# Fitting a nanobody to a mixed helical surface

A binder for this site must cover hydrophobic side chains while accommodating the charges around them. The target, an ATP-binding protein from Ramlibacter, presents helices with exposed leucines and alanines, bordered by acidic and basic residues. Covering nonpolar surface is generally favorable, but taking water away from a charge is costly unless a polar partner replaces it.

Target sequence: MQDLEFSLPATLADVAQATQRVRDWLPAWLDTGERDAVELALAEALTNIVEHGYAGLLPQDIRVRLVDRPGALEVDVWDRGHPIPLRRLEEADDTTFQFDPTDLEALPEGGMGLALIKAAFQEVRYRRRQGVNRLHLVRRM

The starting binder is a 115-residue nanobody (VHH): EVQLVESGGGLVQTGDSLRLSCAASGSLSDDYIAAWFRQAPGKQRELVARVFPNGSIGYADFAKVRFTISRDTAKQTVYLQMSSLRPEDTAVYYCAVISDRKLYWGQGTQVTVSS

The predicted pose of the binder on its target:
């Protein structure tokens, strides 16, 4: 199966088209429920970049790559927006915490979205380098 | 195999309240995520609300004032309390659960809000 790689403008309409394109590409070893989980997680990741990563910035394209290798699906997402704070990423990994629903800026939306991503992927790595954020996801068979 | 069954939908008037319920059969993982989605005629399915392990909650913008998601983990049951219903809330409402990295859907329950 050939890799899928593309870029999309940072708009919600383009996120919707991108997640459909990914779903149509997903390998046959994923059953319907697994494909739904991956699609939802990717939609959440891309939406977070559009709504929060580019807050107060001029939006730039988001790059996506999917690789179906023996025993695993790998997904990479690159953007140039604001990075997700590492503390929120780690909190989404192992625990959830109570938050004040009346303080929308204090809500860990990226952290809550990453909890959904971690429900679909066994490995979630996030790094910022030279102004580029990379989210790397692995779902094992 | 997990199966989800929604209930509580129906025909109501603008301004009314409804409470939707979703009961899971089968065993869910300790870290399951639950959500409600809706799909209006001719539209794509959209997220309404989600609840994460340990009770953290997220809402779509249209829902965060008028709707409340909750769950009873002992009963494996998820609720959506809807208040101040409007005709644009008319849709089939679907329960969804992510458990063991797999997404399960209920069959849906119809909510119709008349003017």
């Amino acid at each position: 199966m050939q890799d899928l790689e593309f870029s999309l403008p940072a708009t919600l309409a383009d996120v919707a088209q991108a997640t459909q394109r990914v779903r149509d590409w997903l390998p046959a070893w994923l059953d319907t429920g697994e494909r739904d989980a991956v699609e939802l997680a990717l939609a959440e990741a891309l939406t977070n970049i559009v709504e929060h990563g580019y807050a107060g910035l001029l939006p730039q394209d988001i790059r996506v790559r999917l690789v179906d290798r023996p025993g695993a699906l790998e997904v990479d997402v690159w953007d140039r927006g604001h990075p997700i704070p590492l503390r929120r990423l780690e909190e989404a990994d192992d625990t959830t915490f109570q938050f004040d629903p009346t303080d929308l800026e204090a809500l860990p939306e990226g952290g809550m979205g990453l909890a959904l991503i971690k429900a679909a992927f066994q490995e979630v790595r996030y790094r910022r380098r030279q102004g580029v954020n990379r989210l790397h996801l692995v779902r094992r068979m | 195999e997990v199966q989800l069954v929604e209930s509580g939908g129906g025909l109501v008037q603008t301004g009314d309240s409804l409470r939707l319920s979703c009961a899971a059969s089968g065993s869910l993982s300790d870290d399951y995520i639950a959500a409600w989605f809706r799909q209006a005629p001719g539209k794509q399915r959209e997220l309404v609300a989600r609840v994460f392990p340990n009770g953290s909650i997220g809402y779509a913008d249209f829902a965060k004032v008028r709707f409340t998601i909750s769950r009873d983990t002992a009963k494996q049951t998820v609720y959506l309390q809807m208040s101040s219903l409007r005709p644009e809330d008319t849709a089939v409402y679907y329960c969804a659960v992510i458990s063991d990295r797999k997404l399960y859907w209920g069959q849906g329950t119809q909510v119709t809000v008349s003017s």

Every structure and binding outcome here comes from computation, and none from measurement. Numbering runs sequentially along each chain, with no antibody numbering scheme. Each round makes one mutation in the binder and compares the result with the best design so far.

## CDR3 and the edge of CDR2

Round 1 tests R101L in CDR3. The original arginine rests against target Q122, and its backbone forms a hydrogen bond with target R139. The mutation is predicted to be deleterious and is dropped. The variant has no reliable docked structure. Leucine retains the backbone groups, so the loss probably reflects arginine's reach or its charged tip.

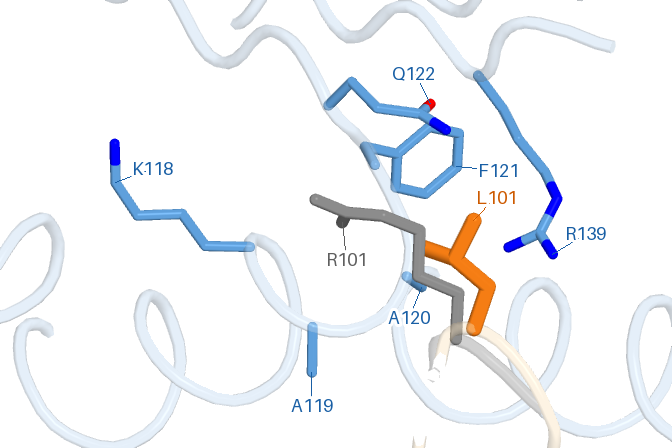
R101L is laid onto the earlier design's pose near Q122 and R139, with the old side chain gray, the new one orange and target residues blue. In every panel, a dashed line is a polar contact in that particular model; a bond that most other predictions lack is treated as absent in the text.

Round 2 makes K102R, replacing a lysine that forms a salt bridge with target D31 and touches target G33. The change is predicted to be neutral, so lysine stays. Arginine keeps both contacts and also pairs with target E34. Either positive side chain seems to suit this acidic patch, and the added salt bridge may be too exposed to water to contribute much.

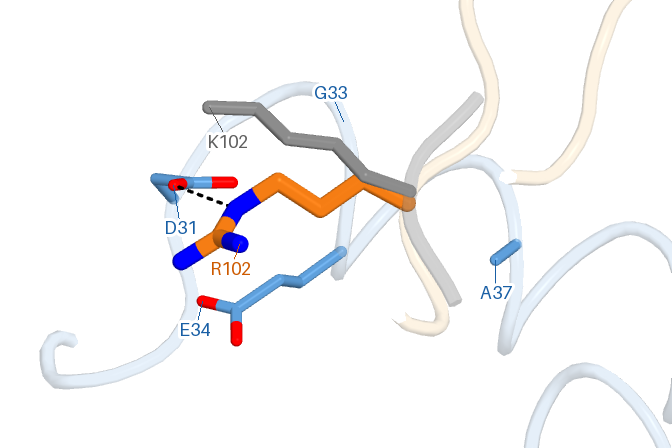
K102R is shown with target D31, G33 and E34.

In round 3 the mutation is L103F. The leucine lies against target D36 and A37, with a hydrogen bond between its main chain and that of target G33. Computed binding goes down, and leucine is kept. The model cannot place the variant with confidence. A rigid aromatic ring may fit poorly where the two backbones approach so closely.

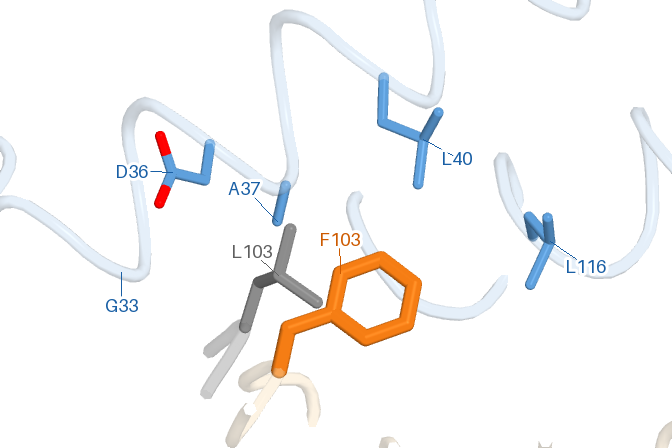
L103F is shown among target G33, D36, A37 and L40.

Round 4 moves to CDR2 with N54Q, at an asparagine that only grazes target T96. The variant scores about level with the starting design and is not adopted. Glutamine finds no consistent partner on the target. Lengthening an amide at the fringe of the interface apparently matters little.

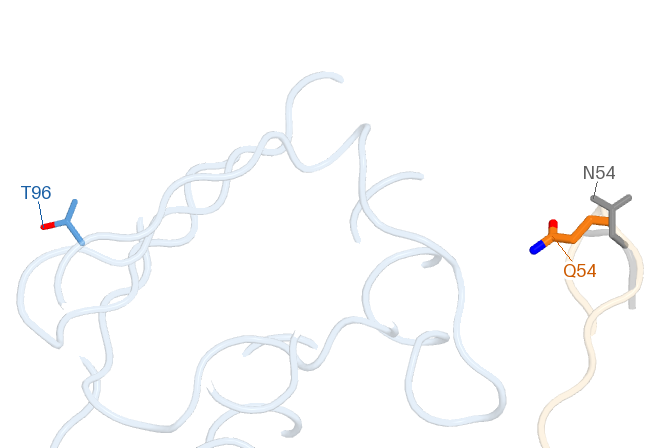
N54Q is shown near target T96.

Round 5 introduces R101N, again replacing the arginine that meets target Q122 and R139. It underperforms in silico and is set aside. No dependable binding mode emerges. Asparagine is polar but short and uncharged, which suggests that polarity alone cannot stand in for arginine.

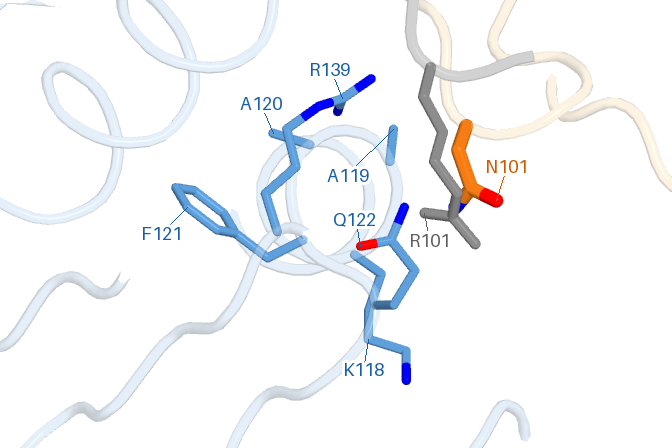
R101N is shown with target K118 through Q122 and R139.

In round 6, R101G removes the side chain that lies along target Q122, beside the backbone bond to target R139. Predicted binding falls, so arginine remains. The placement of this variant is also uncertain. Glycine offers no side-chain packing and may loosen the loop that presents the hydrogen bond.

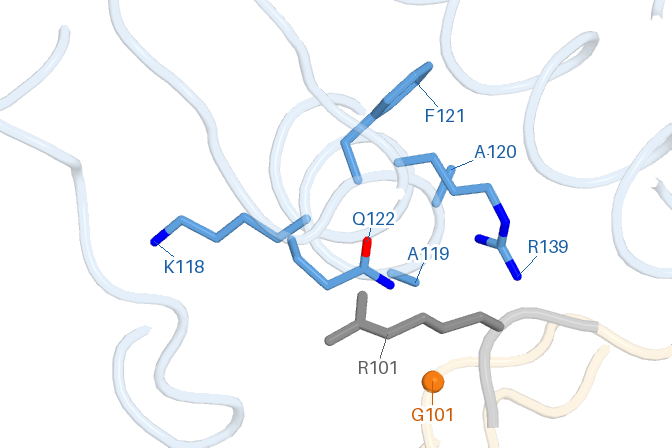
R101G is shown near target A120, Q122 and R139.

Round 7 tries L103N, at the leucine that contacts target G33, D36 and A37. The variant scores below the starting design, which remains the best so far. It too lacks a trustworthy docked structure. Asparagine is close to leucine in size but polar, so this result and L103F together suggest that the position needs both nonpolar character and a suitable shape.

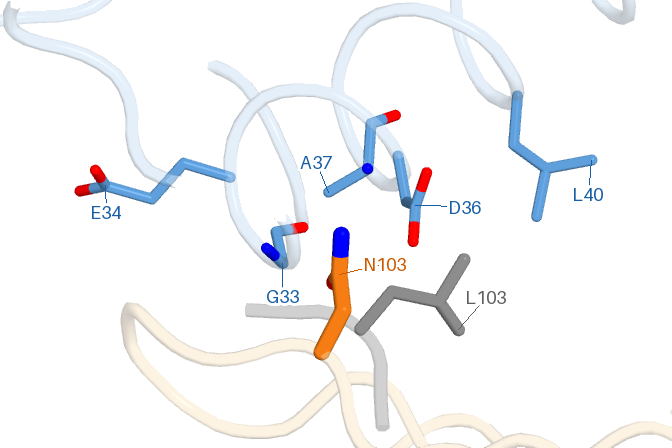
L103N is laid onto the earlier design's pose beside target G33, D36 and A37.

## The CDR2 region and neighboring loops

Round 8 makes G58T in CDR2, where the glycine has no persistent contact with the target. Computed binding goes up sharply, and this variant becomes the best design so far. The threonine has no persistent target contact either, so direct contacts do not explain the gain. One possibility is that threonine, which favors extended backbone conformations, steadies this part of the nanobody.

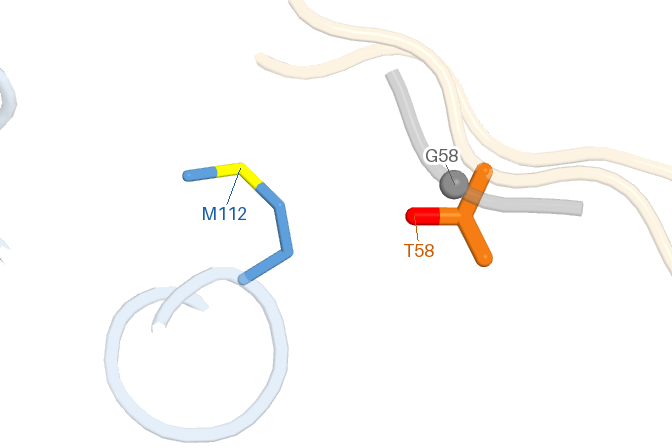
G58T is shown with target M112.

Round 9 adds P53A to the design carrying T58. In that design the proline sits against target L104. The mutation is predicted to be deleterious and is discarded. Alanine makes no lasting contact with the target. The proline ring probably supplies both nonpolar surface for the leucine and a constraint on the CDR2 turn.

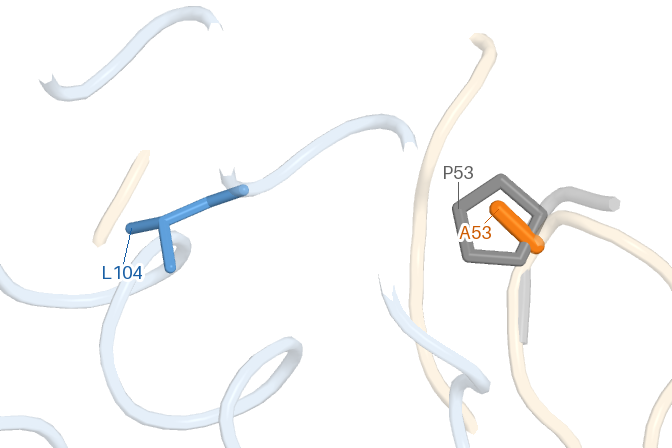
P53A is shown near target L104.

Round 10 examines R50L, replacing an arginine that only brushes target E44 and L116. Computed binding is essentially unchanged, and R50 stays. The new leucine nestles against target L116. Elsewhere, binder L47 and T58 now touch target M112, and binder R101 forms a hydrogen bond to the backbone of target F121. These gains may be offset by losing a positive charge near target E44, although the contacts do not settle the matter.

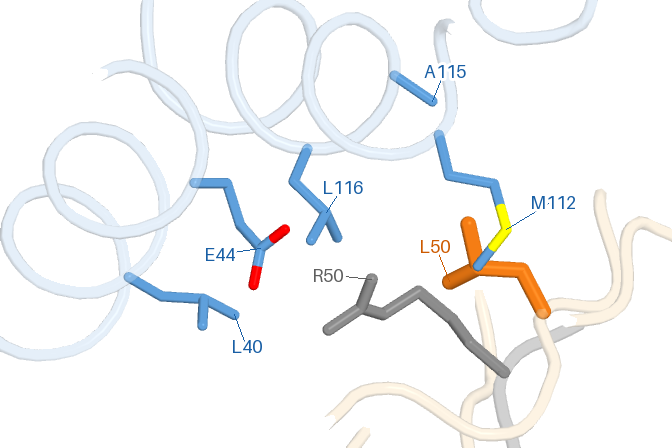
R50L is shown with target E44, M112 and L116.

Round 11 takes up CDR1 with I33G, at an isoleucine that leans on target L116. The variant scores far below the best design so far and is rejected. No convincing complex is predicted. Removing the branched hydrocarbon probably leaves a gap over the target leucine, and glycine may also make the binder's backbone more flexible.

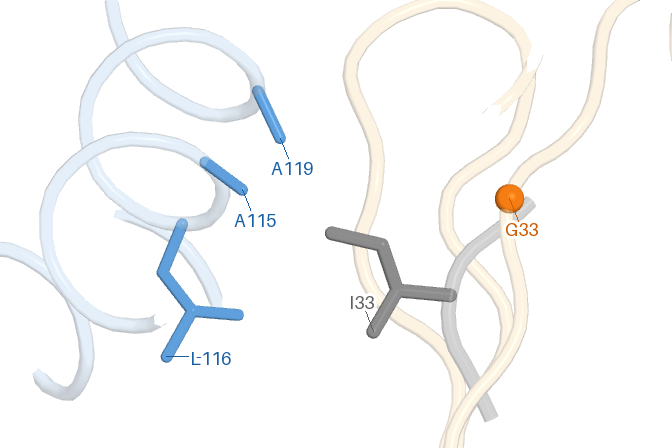
I33G is shown facing target A115, L116 and A119.

Round 12 returns to CDR3 with R101S. In the current design, the arginine touches target A120 as well as Q122 and keeps its backbone bond to target R139. Predicted binding drops steeply, and the mutation is not kept. Once more the binder's position is unresolved. Leucine, asparagine, glycine and serine all lack arginine's length and charge, so these substitutions cannot tell us which property matters more.

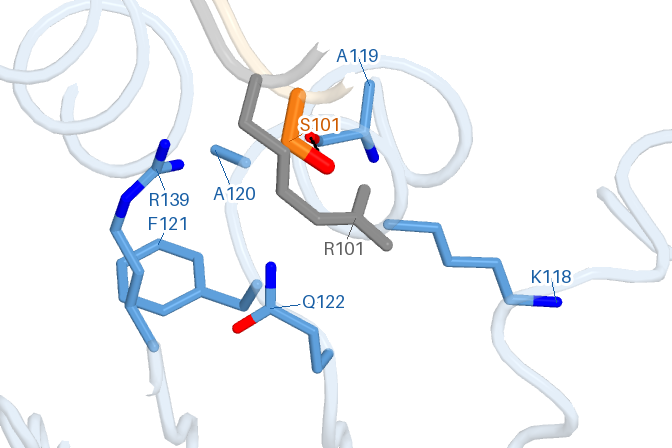
R101S is shown beside target A120, Q122 and R139.

In round 13 the mutation is N54L. With T58 present, the asparagine contacts target L104. The variant underperforms in silico, so asparagine is retained. Leucine lies against target D94 instead, placing a hydrocarbon beside a carboxylate to which it cannot hydrogen-bond. Given the neutral result for glutamine in the earlier background, this position may prefer a polar side chain.

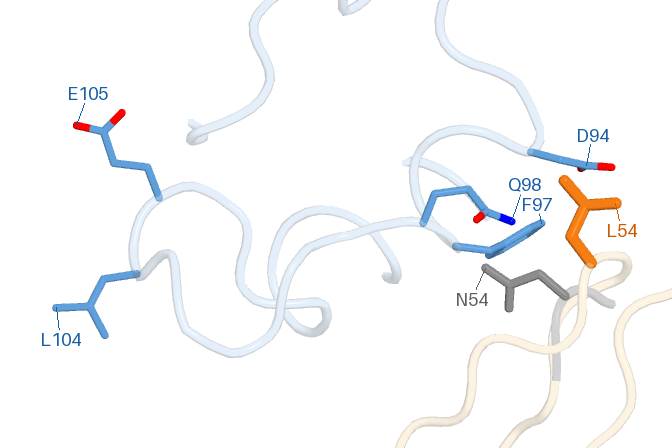
N54L is shown with target D94, F97 and L104.

## The helix bearing target A115, L116 and A119

Round 14 tests F52L in CDR2, where the phenylalanine rests on target A115. Computed binding goes down, leaving the best design so far unchanged. Leucine still touches target A115, so the contacts offer no clear explanation. Its branched shape may fit this spot less well, and keeping the position hydrophobic is evidently not enough.

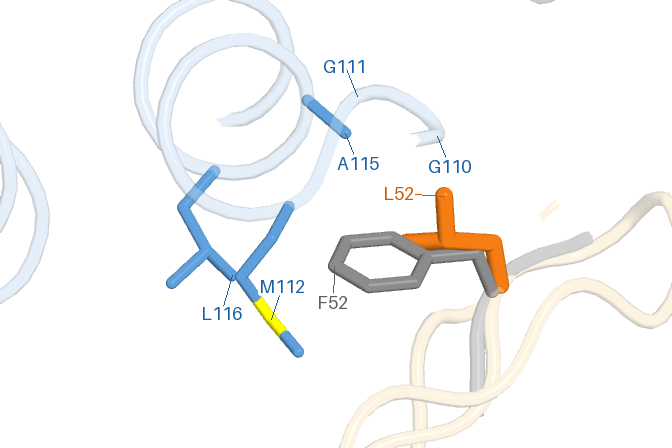
F52L is shown near target M112, A115 and L116.

Round 15 makes I98W in CDR3. The isoleucine, which touches target A119 in the starting design, lies against target L116 in the current one. The mutation is predicted to be beneficial and is carried forward with T58. Tryptophan spans both target L116 and A119, and binder R101 gains a contact with that alanine too. The small alanine side chain probably leaves room for the broad indole ring to cover more of the nonpolar helix face.

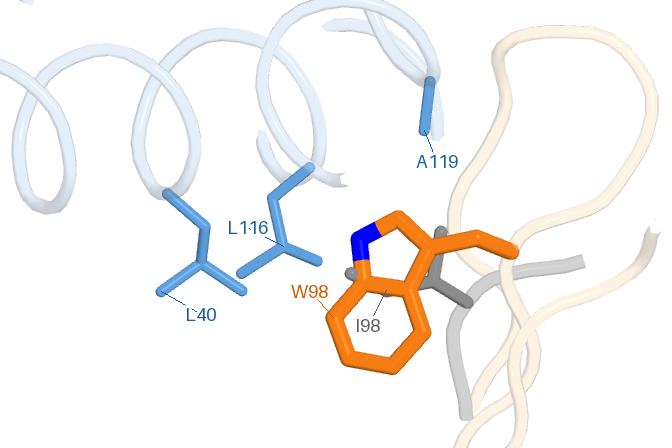
I98W is shown with target L40, L116 and A119.

Round 16 introduces F52D into the design carrying T58 and W98. Here the phenylalanine touches target M112 and A115. The variant outperforms its parent in silico and becomes the best design so far. Aspartate keeps the contact with target A115 but not M112, and binder R101 loses its contact with target A119. These changes do not account for the gain. Aspartate may suit the local solvent exposure or loop shape better than either phenylalanine or leucine, though leucine is tested only without W98.

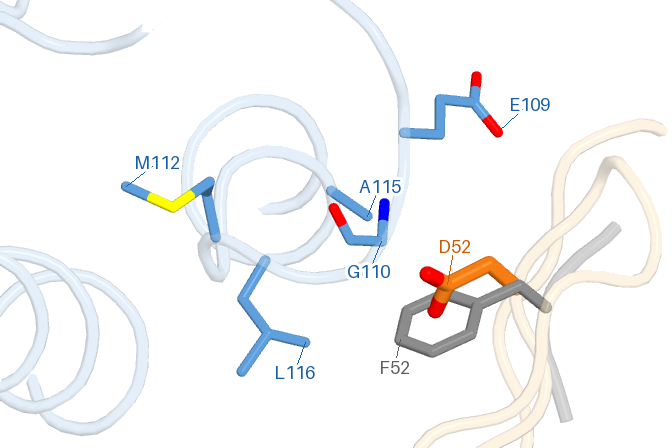
F52D is shown with target E109, M112, A115 and L116.

## The assembled interface

The best design overall combines G58T, I98W and F52D. It scores far above the starting nanobody, and its interface is predicted with confidence.

Final sequence: EVQLVESGGGLVQTGDSLRLSCAASGSLSDDYIAAWFRQAPGKQRELVARVDPNGSITYADFAKVRFTISRDTAKQTVYLQMSSLRPEDTAVYYCAVWSDRKLYWGQGTQVTVSS

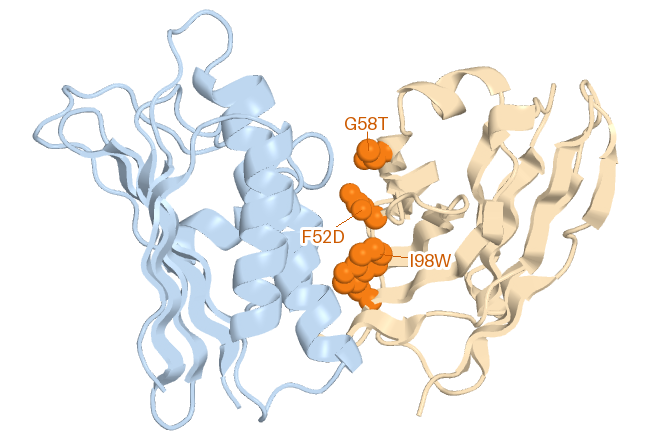
The whole final complex is shown with the target pale blue, the binder pale orange and the side chains of D52, T58 and W98 as orange spheres.

The predictions favor nonpolar cover over target A115, L116 and A119. Binder I33 supplies a branched hydrocarbon against the first two, and W98 a large aromatic ring against the last two. Binder R50 also meets target L116, although leucine does about as well there.

They also favor a closely fitted CDR3. Binder position 101 prefers arginine, which in the final model touches target A120 and bonds through its backbone to target R139. Position 102 accepts lysine or arginine opposite target D31 and E34. Position 103 prefers leucine, which lies against target D36, A37 and L40 and shares a backbone hydrogen bond with target G33. Framework residue W105, never varied here, forms a hydrogen bond to target D36 and covers target L40.

In the binder's CDR2, the predictions favor aspartate at 52, proline at 53, an amide at 54 and threonine at 58, the last despite having no consistent target contact. They argue against shorter, uncharged residues at binder position 101, phenylalanine or asparagine at 103, glycine at 33, alanine at 53, and leucine at 52 or 54. Added hydrophobic surface is favored where it fits the target's nonpolar helix face, and more contacts alone do not ensure better predicted binding.